The target was a DUF1488 domain-containing protein from Hyphomicrobiales.

Target sequence: MTIQFPNESRYYDAALHAVRFPGHDGAMDAPFFVDEDALKQIQPGTGSDEAGLLDAFDLSREKIHTAAARV

Starting nanobody, numbered sequentially along the chain: QVQLQESGGGLVQAGGSLRLSCAASGSISTAYGVTWYRQAPGKQREWVATMYRSGNINYASSVEGRFTLSRDNAKNTVYLQMNSLKPEDTAVYYCNLKQGDDEYWGQGTQVTVSS

The two are predicted to dock like this:
């Protein structure tokens, strides 16, 4: 099963304090989440507010997608 | 394809100022992010500041208030203005540019701050 990320949308999820982004597992979209701690490991200096998490996600999108994908 | 050239480093006395440039050439998009890192001999690379694709800027606590990032879009150049320099700021400074899925590094510029 291979996860791909053809849909480049993303949203801030306030309940989880994380960035939600869609992945595709062959037949349907599924939600994925990357939280503040994970974003700070990928991108030093990640801001802790909504704009900061979204900025960090947008800067490091490819690395996040690669980490979330499974073969 | 993008090439990055850092410049503006040199020797400066403590309390002084320098302005580093990161000039990008080649196929530059309208939306890129730039990060400055620095590395002193025998130490791990340290994050200094990031200008995000949105234009928002974050600084490491060790440089906040003293260093300022800015961008000249006409020249595809990002500047790091370094004021109130300390001997602890001595390092090779590297710029990193991300656009789309691509990442590029410059070769670095030496900054030496004497007391």
């Amino acid at each position: 099963m291979t996860i791909q990320f053809p849909n480049e949308s993303r949203y801030y999820d306030a309940a989880l304090h994380a960035v939600r982004f869609p992945g595709h597992d062959g037949a349907m979209d599924a939600p994925f989440f990357v939280d503040e701690d994970a974003l700070k490991q990928i991108q030093p200096g990640t801001g802790s507010d909504e704009a900061g998490l979204l900025d960090a996600f947008d800067l490091s999108r490819e690395k996040i997608h690669t980490a979330a994908a499974r073969v | 394809q993008v090439q990055l050239q850092e410049s503006g480093g040199g020797l400066v006395q403590a309390g002084g100022s320098l302005r580093l440039s990161c000039a990008a050439s080649g196929s530059i998009s309208t939306a890129y992010g730039v990060t400055w890192y620095r590395q002193a001999p025998g130490k791990q690379r340290e994050w200094v500041a990031t200008m995000y694709r949105s234009g928002n800027i974050n600084y490491a606590s060790s440089v906040e208030g003293r260093f300022t990032l800015s961008r000249d879009n006409a020249k595809n150049t990002v500047y790091l203005q370094m004021n109130s320099l300390k001997p602890e700021d001595t390092a090779v400074y590297y710029c990193n540019l991300k656009q789309g899925d691509d990442e590029y590094w410059g070769q670095g510029t030496q900054v030496t701050v004497s007391s």

All structures and binding effects described here were predictions from modelled interfaces, not measurements.

## Mutant 1: R53G

In the starting design, CDR2 residue R53 hydrogen-bonded to the backbone of target D58 and L59 and lay against L59. The R53G mutant was predicted to bind far worse, so the starting design remained the current lead. Glycine kept no stable contact, and nanobody Y52 no longer rested on target Q43. Removing the arginine probably cost both a polar anchor and a packing surface.

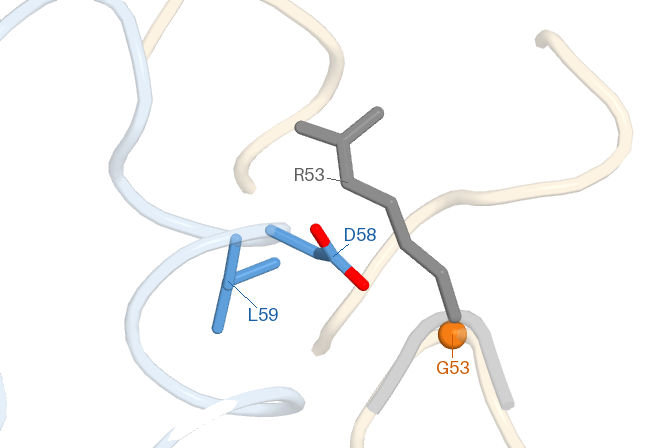
R53G beside target D58 and L59, with the old side chain in gray, the new one in orange and target residues in blue. In every panel, a dashed line is a polar contact in that particular model; the text counts only contacts that most of the models share.

## Mutant 2: S54I

The neighbouring CDR2 residue, S54, formed a hydrogen bond with target D55. With isoleucine in its place, predicted affinity was far lower, and the mutation was dropped. The complex could not be modelled reliably. A hydrocarbon side chain cannot donate a hydrogen bond, which may have left the aspartate poorly satisfied.

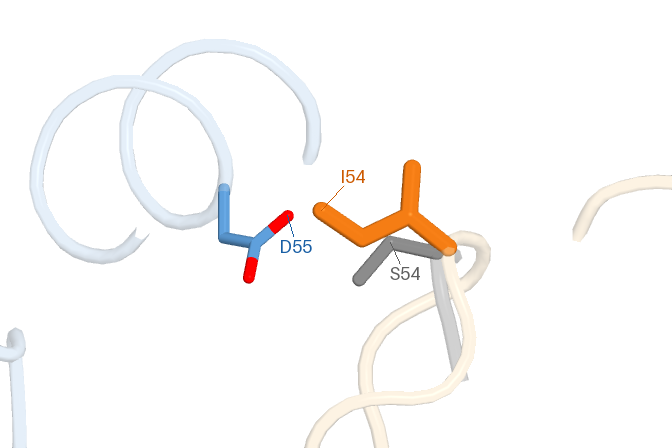
S54I overlaid on the earlier design's pose, next to target D55.

## Mutant 3: Y52V

Y52 in CDR2 packed against target Q43, D55, A56 and L59, and hydrogen-bonded to Q43 and the backbone of G45. Y52V was predicted to impair binding severely and was discarded. No dependable binding geometry emerged. Valine was presumably too short to span the target's loop and helix, and it had no hydroxyl to offer.

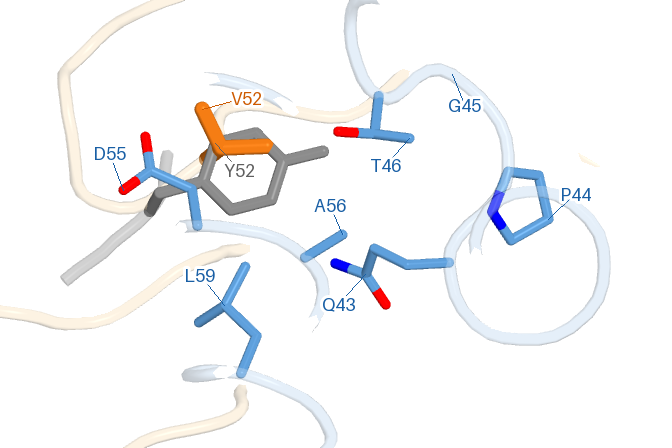
Y52V with target Q43, P44, G45, T46, D55, A56 and L59.

## Mutant 4: K98E

K98 in CDR3 lay against target L59, close to the similarly charged K63. Reversing its charge with K98E gave stronger predicted binding, and this mutant became the current lead. E98 kept the L59 contact, formed a salt bridge with K63 and hydrogen-bonded to target Q43. Elsewhere, nanobody Y52 lost its contacts with Q43, and R53 came near the positive target residue R61. Turning repulsion into attraction likely outweighed these costs.

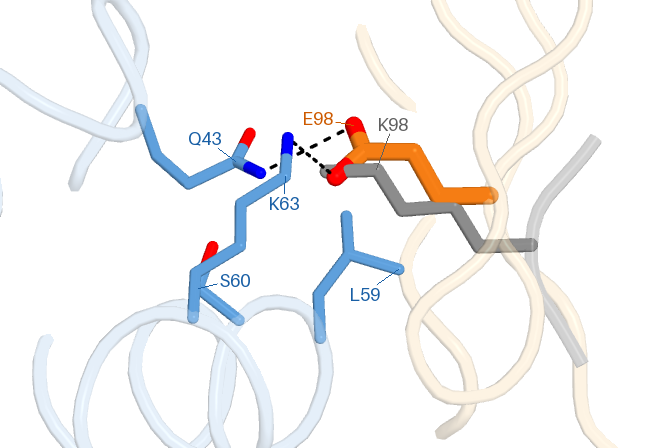
K98E among target Q43, L59, S60 and K63.

## Mutant 5: S54G

S54G removed the CDR2 side chain that hydrogen-bonded to target D55. Predicted binding was much weaker than for the current lead, which was retained. The mutant had no trustworthy pose. Glycine cannot crowd its neighbours, so the lost hydroxyl, perhaps along with added loop flexibility, was the likelier cause.

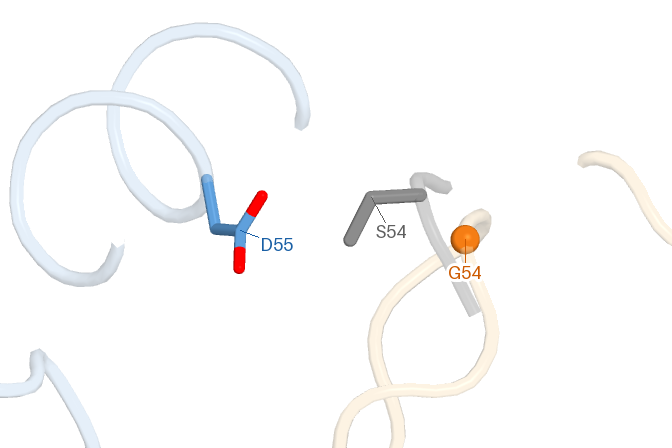
S54G near target D55.

## Mutant 6: E98F

In the current lead, E98 paired with target K63, hydrogen-bonded to Q43 and touched L59. The E98F mutant was predicted to bind worse and was set aside. Its ring packed against target I42, Q43 and K63. Nanobody Y37 now touched target P44, and D101 traded its E62 contact for a hydrogen bond to T66. R53 shifted its backbone hydrogen bond from target D58 to L59 and moved away from R61. These rearrangements apparently did not repay the loss of the glutamate's polar interactions.

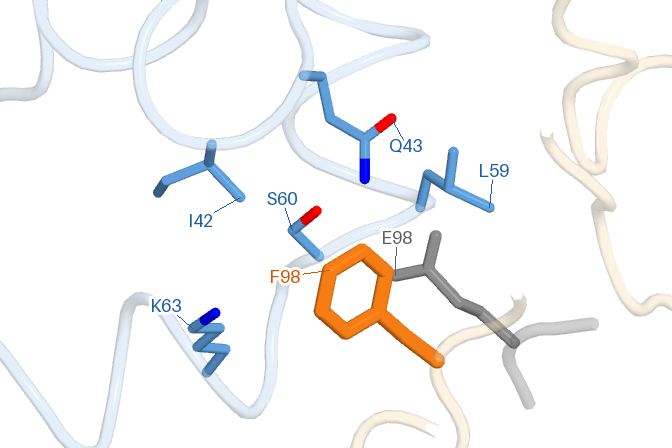
E98F among target I42, Q43, L59, S60 and K63.

## Mutant 7: G33L

G33 in CDR1 only grazed target L59. Introducing leucine lowered predicted affinity sharply, so glycine stayed. The mutant could not be placed on the target with confidence. The slight original contact did not explain this, although there may have been no room for a large side chain, or the loop may have needed glycine's backbone freedom.

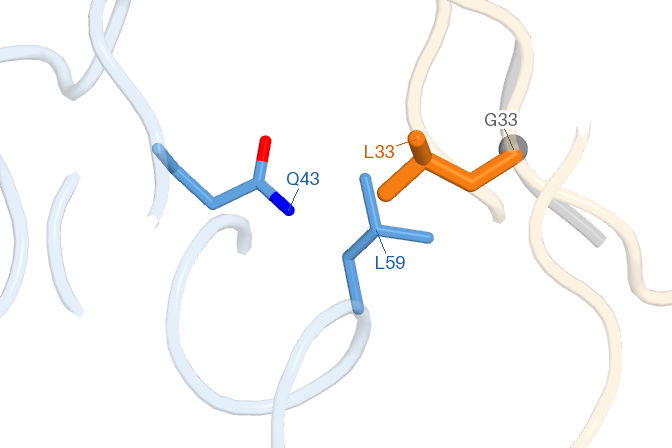
G33L overlaid on the earlier design's pose, with target Q43 and L59.

## Mutant 8: S54A

S54A deleted just the hydroxyl through which this CDR2 serine bonded to target D55. The mutant was predicted to bind far worse and was not kept. Its position on the target was uncertain. Since alanine is close to serine in size, this comparison pointed most directly to the hydrogen bond as the important feature.

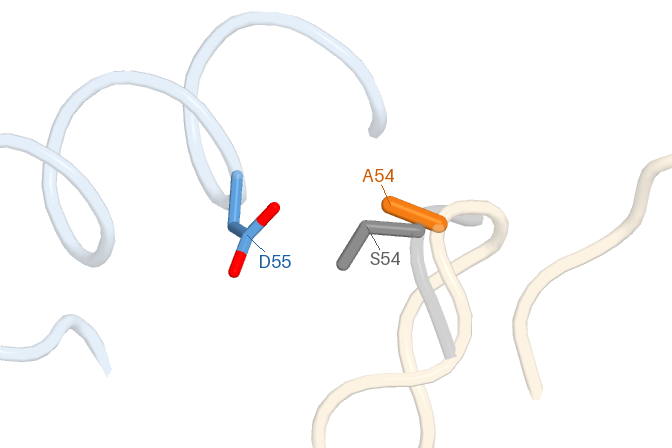
S54A overlaid on the earlier design's pose, beside target D55.

## Mutant 9: D101R

D101 in CDR3 rested against target E62, another acidic residue. D101R left predicted affinity essentially unchanged, and the current lead kept its aspartate. The arginine maintained the packing and added a salt bridge to E62. Such a pair need not bring a net gain, because shedding water and immobilizing a long side chain can offset the attraction.

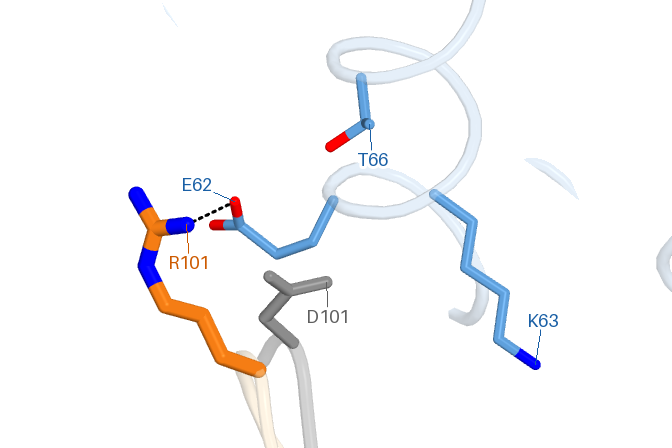
D101R with target E62, K63 and T66.

## Mutant 10: N56Y

Like S54, the CDR2 residue N56 hydrogen-bonded to target D55. Replacing it with tyrosine was predicted to impair binding greatly, and the mutation was rejected. Modelling gave no convincing arrangement of the complex. Tyrosine can donate a hydrogen bond, but its bulky ring probably held the hydroxyl too far out to replace the amide.

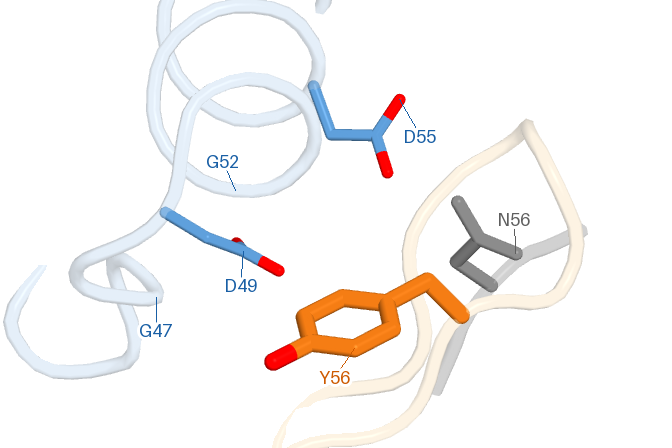
N56Y with target G47, D49, G52 and D55.

## Mutant 11: R53G

R53G was tried again, now alongside E98. In this background, R53 hydrogen-bonded to the backbone of target D58, packed against D58 and L59, and sat near R61. Predicted binding was again far weaker, and the arginine was retained. G53 made no persistent contact. The arginine's hold on the helix seemed to be worth much more than relief from the nearby positive charge.

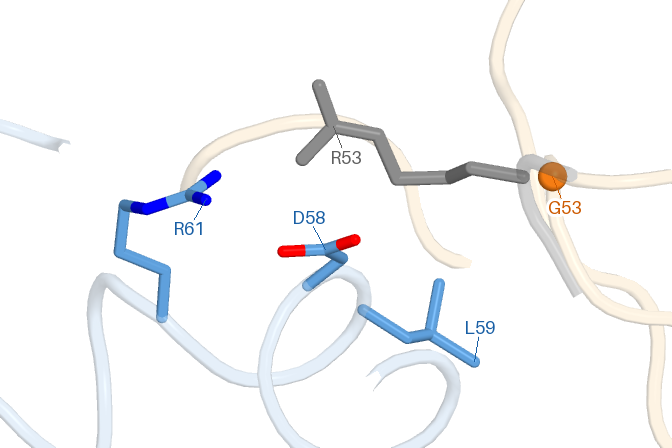
R53G with target D58, L59 and R61.

## Mutant 12: Y52K

In the current lead, Y52 hydrogen-bonded to the backbone of target G45 and lay across D55, A56 and L59. The Y52K mutant had much lower predicted affinity and was abandoned. It settled into no reliable pose. Lysine might in principle have paired with D55, but a thin, flexible chain was probably a poor substitute for a broad, rigid ring.

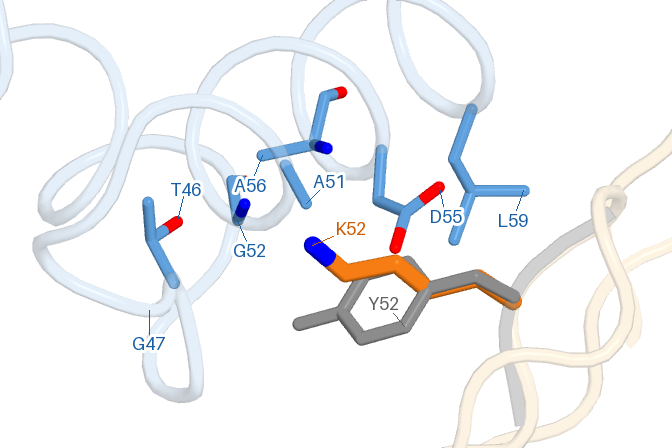
Y52K overlaid on the earlier design's pose, with target T46, G47, A51, G52, D55, A56 and L59.

## Mutant 13: Y52L

Y52L put a branched hydrophobic side chain where the tyrosine met target G45, D55, A56 and L59. This mutant was predicted to bind far worse, leaving the current lead in place. Its binding mode was unresolved. Taken with valine and lysine, leucine suggested that neither hydrophobicity nor length alone sufficed, though none of these separated the role of the ring from that of its hydroxyl.

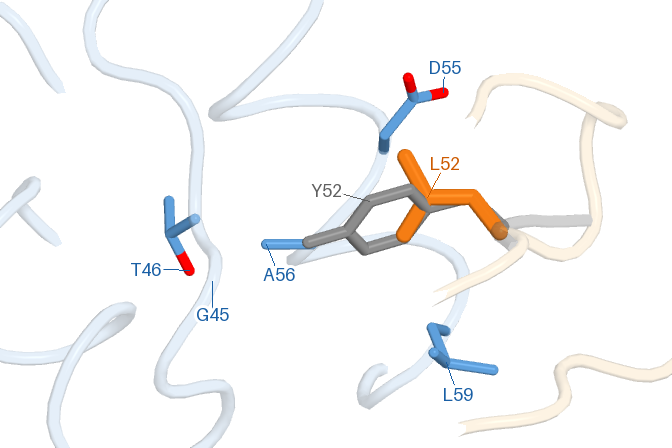
Y52L overlaid on the earlier design's pose, with target G45, T46, D55, A56 and L59.

## Mutant 14: N56T

N56T exchanged the amide that bonded to target D55 for a shorter, hydroxyl-bearing side chain. Predicted binding was weaker, though less drastically so than with tyrosine, and asparagine was kept. T56 still hydrogen-bonded to D55, so the contacts alone did not account for the decline. Asparagine may simply have reached the carboxylate with better geometry.

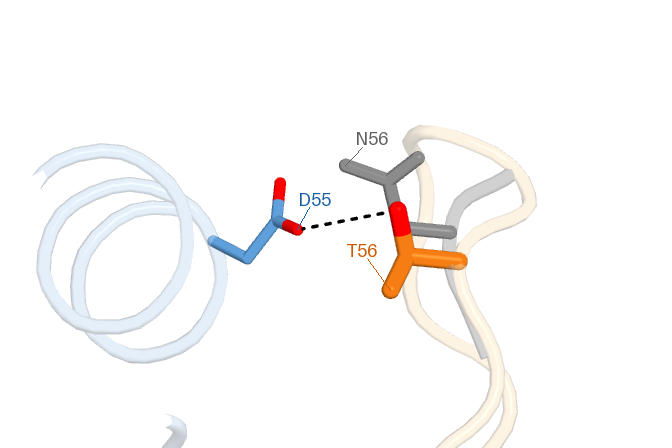
N56T beside target D55.

## Mutant 15: S54R

S54R replaced the serine bonded to target D55 with a long, positive side chain. The mutant was predicted to bind worse and was not carried forward. R54 packed against D55 and formed a salt bridge with it. A polar partner for D55 probably explained why arginine fared better than isoleucine, glycine or alanine, while the compact serine appeared to fit best.

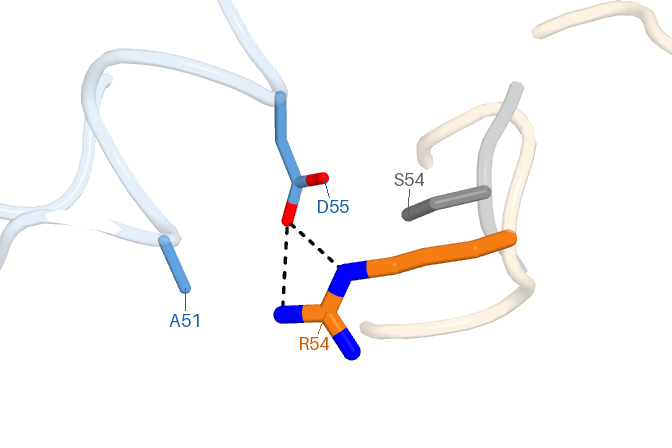
S54R with target A51 and D55.

## Mutant 16: D101G

D101G removed the CDR3 carboxylate that lay against target E62. The mutation was predicted to improve binding and joined K98E in the current lead. G101 only brushed target E62 and K63, but nanobody R53 gained a salt bridge with E62, and E103 now packed against K63. Arginine had also removed the acidic pairing without benefit, so glycine's small size or flexibility probably mattered, perhaps by letting neighbouring residues settle.

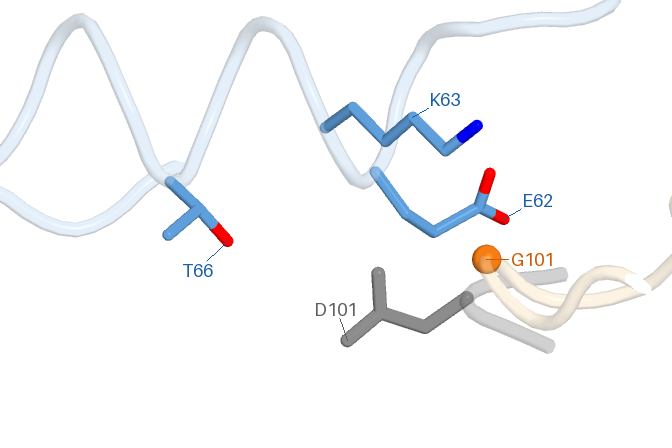
D101G with target E62, K63 and T66.

## Mutant 17: E103D

E103 in CDR3 packed against target K63 and formed a salt bridge with it. Shortening it to aspartate gave higher predicted affinity, and E103D was added to the current lead. D103 kept the salt bridge but not the packing. Nanobody E98 left target L59, gained a hydrogen bond to S60 and packed against S60 and K63, while R53 lost its salt bridge with E62. The shorter side chain may have made room for E98 to sit more favorably.

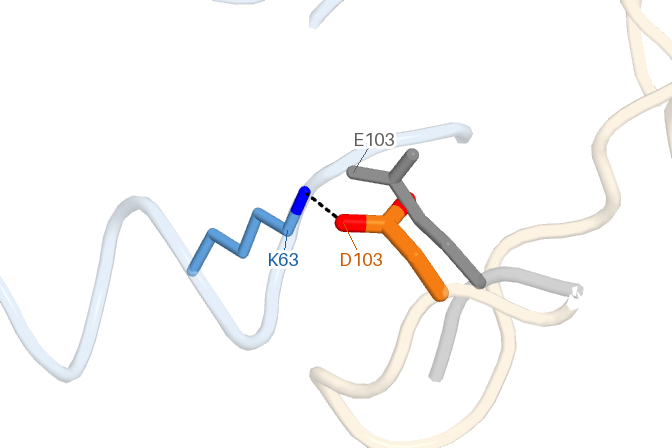
E103D beside target K63.

## Mutant 18: E98D

E98 now hydrogen-bonded to target Q43 and S60, packed against S60 and K63, and paired with the charge of K63. The same shortening here, E98D, was predicted to impair binding severely and was not adopted. D98 preserved the salt bridge and touched L59, but lost the hydrogen bonds. Charge alone was evidently insufficient, and glutamate's extra methylene probably supplied the necessary reach.

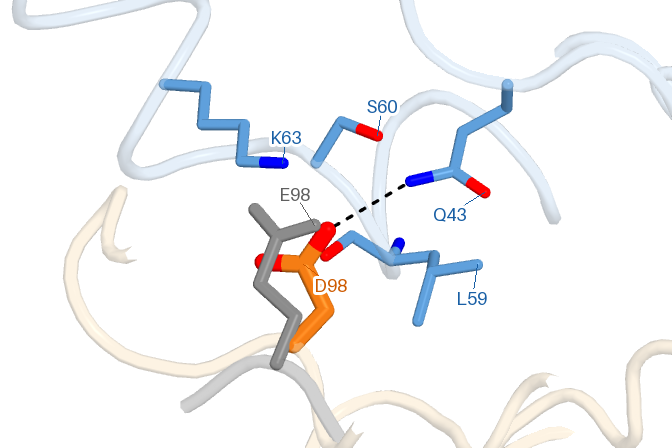
E98D among target Q43, L59, S60 and K63.

## Mutant 19: E98Q

E98Q kept the length of the glutamate that engaged target Q43, S60 and K63, but removed its charge. Predicted affinity was lower, and the current lead stood. Q98 hydrogen-bonded to Q43 and touched L59, without the S60 bond or the salt bridge. The decline was smaller than with aspartate, suggesting that both properties contributed and that reach mattered more.

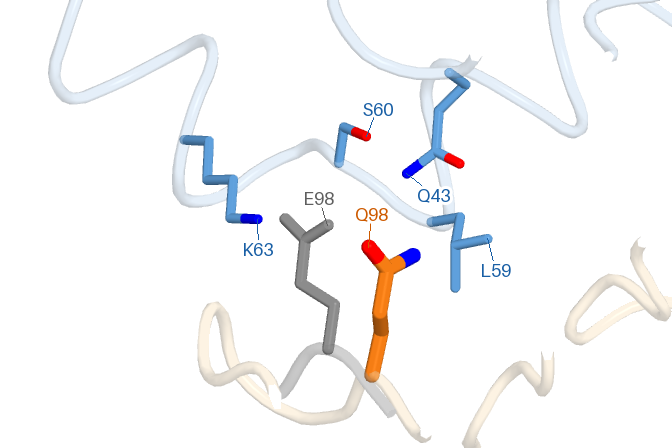
E98Q among target Q43, L59, S60 and K63.

## What the predictions favored

The best design carried K98E, D101G and E103D, all in CDR3. It had a confidently modelled interface and was predicted to bind far better than the starting nanobody.

Final sequence: QVQLQESGGGLVQAGGSLRLSCAASGSISTAYGVTWYRQAPGKQREWVATMYRSGNINYASSVEGRFTLSRDNAKNTVYLQMNSLKPEDTAVYYCNLEQGGDDYWGQGTQVTVSS

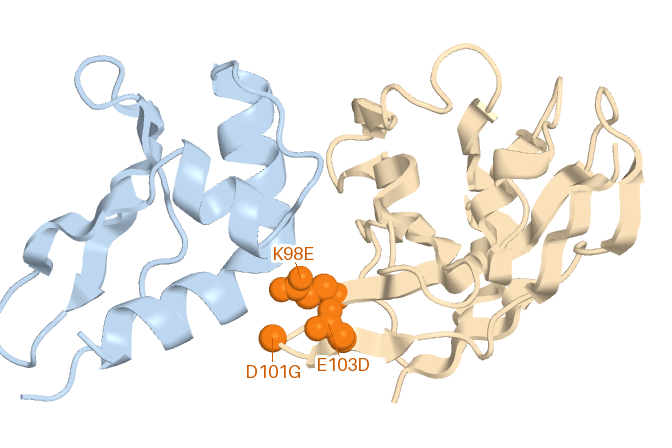
The final complex, with the target in pale blue, the nanobody in pale orange and side chains that differ from the start as orange spheres.

The predictions favored leaving CDR2 intact. Position 52 was best served by tyrosine, which covered target D55, A56 and L59 and bonded to the G45 backbone. R53 anchored the backbone of target D58 and L59, and the compact hydrogen-bond donors S54 and N56 addressed D55. Nanobody W47 on target P44 and G45, and N58 on the G45 backbone, completed this part of the interface but were never varied.

In CDR3, the predictions favored negative charge around target K63, delivered at the right distance: glutamate at position 98, long enough to reach Q43 and S60 as well, and the shorter aspartate at 103. Glycine was preferred at 101, beside target E62.

The choices to avoid were non-aromatic replacements for Y52, loss of the R53 side chain, nonpolar residues at 54, bulk at 33 or 56, and a positive, neutral or shortened side chain at 98. An added salt bridge did not by itself raise predicted affinity, so the modelled target appeared to want complementary charge only from side chains that also fitted.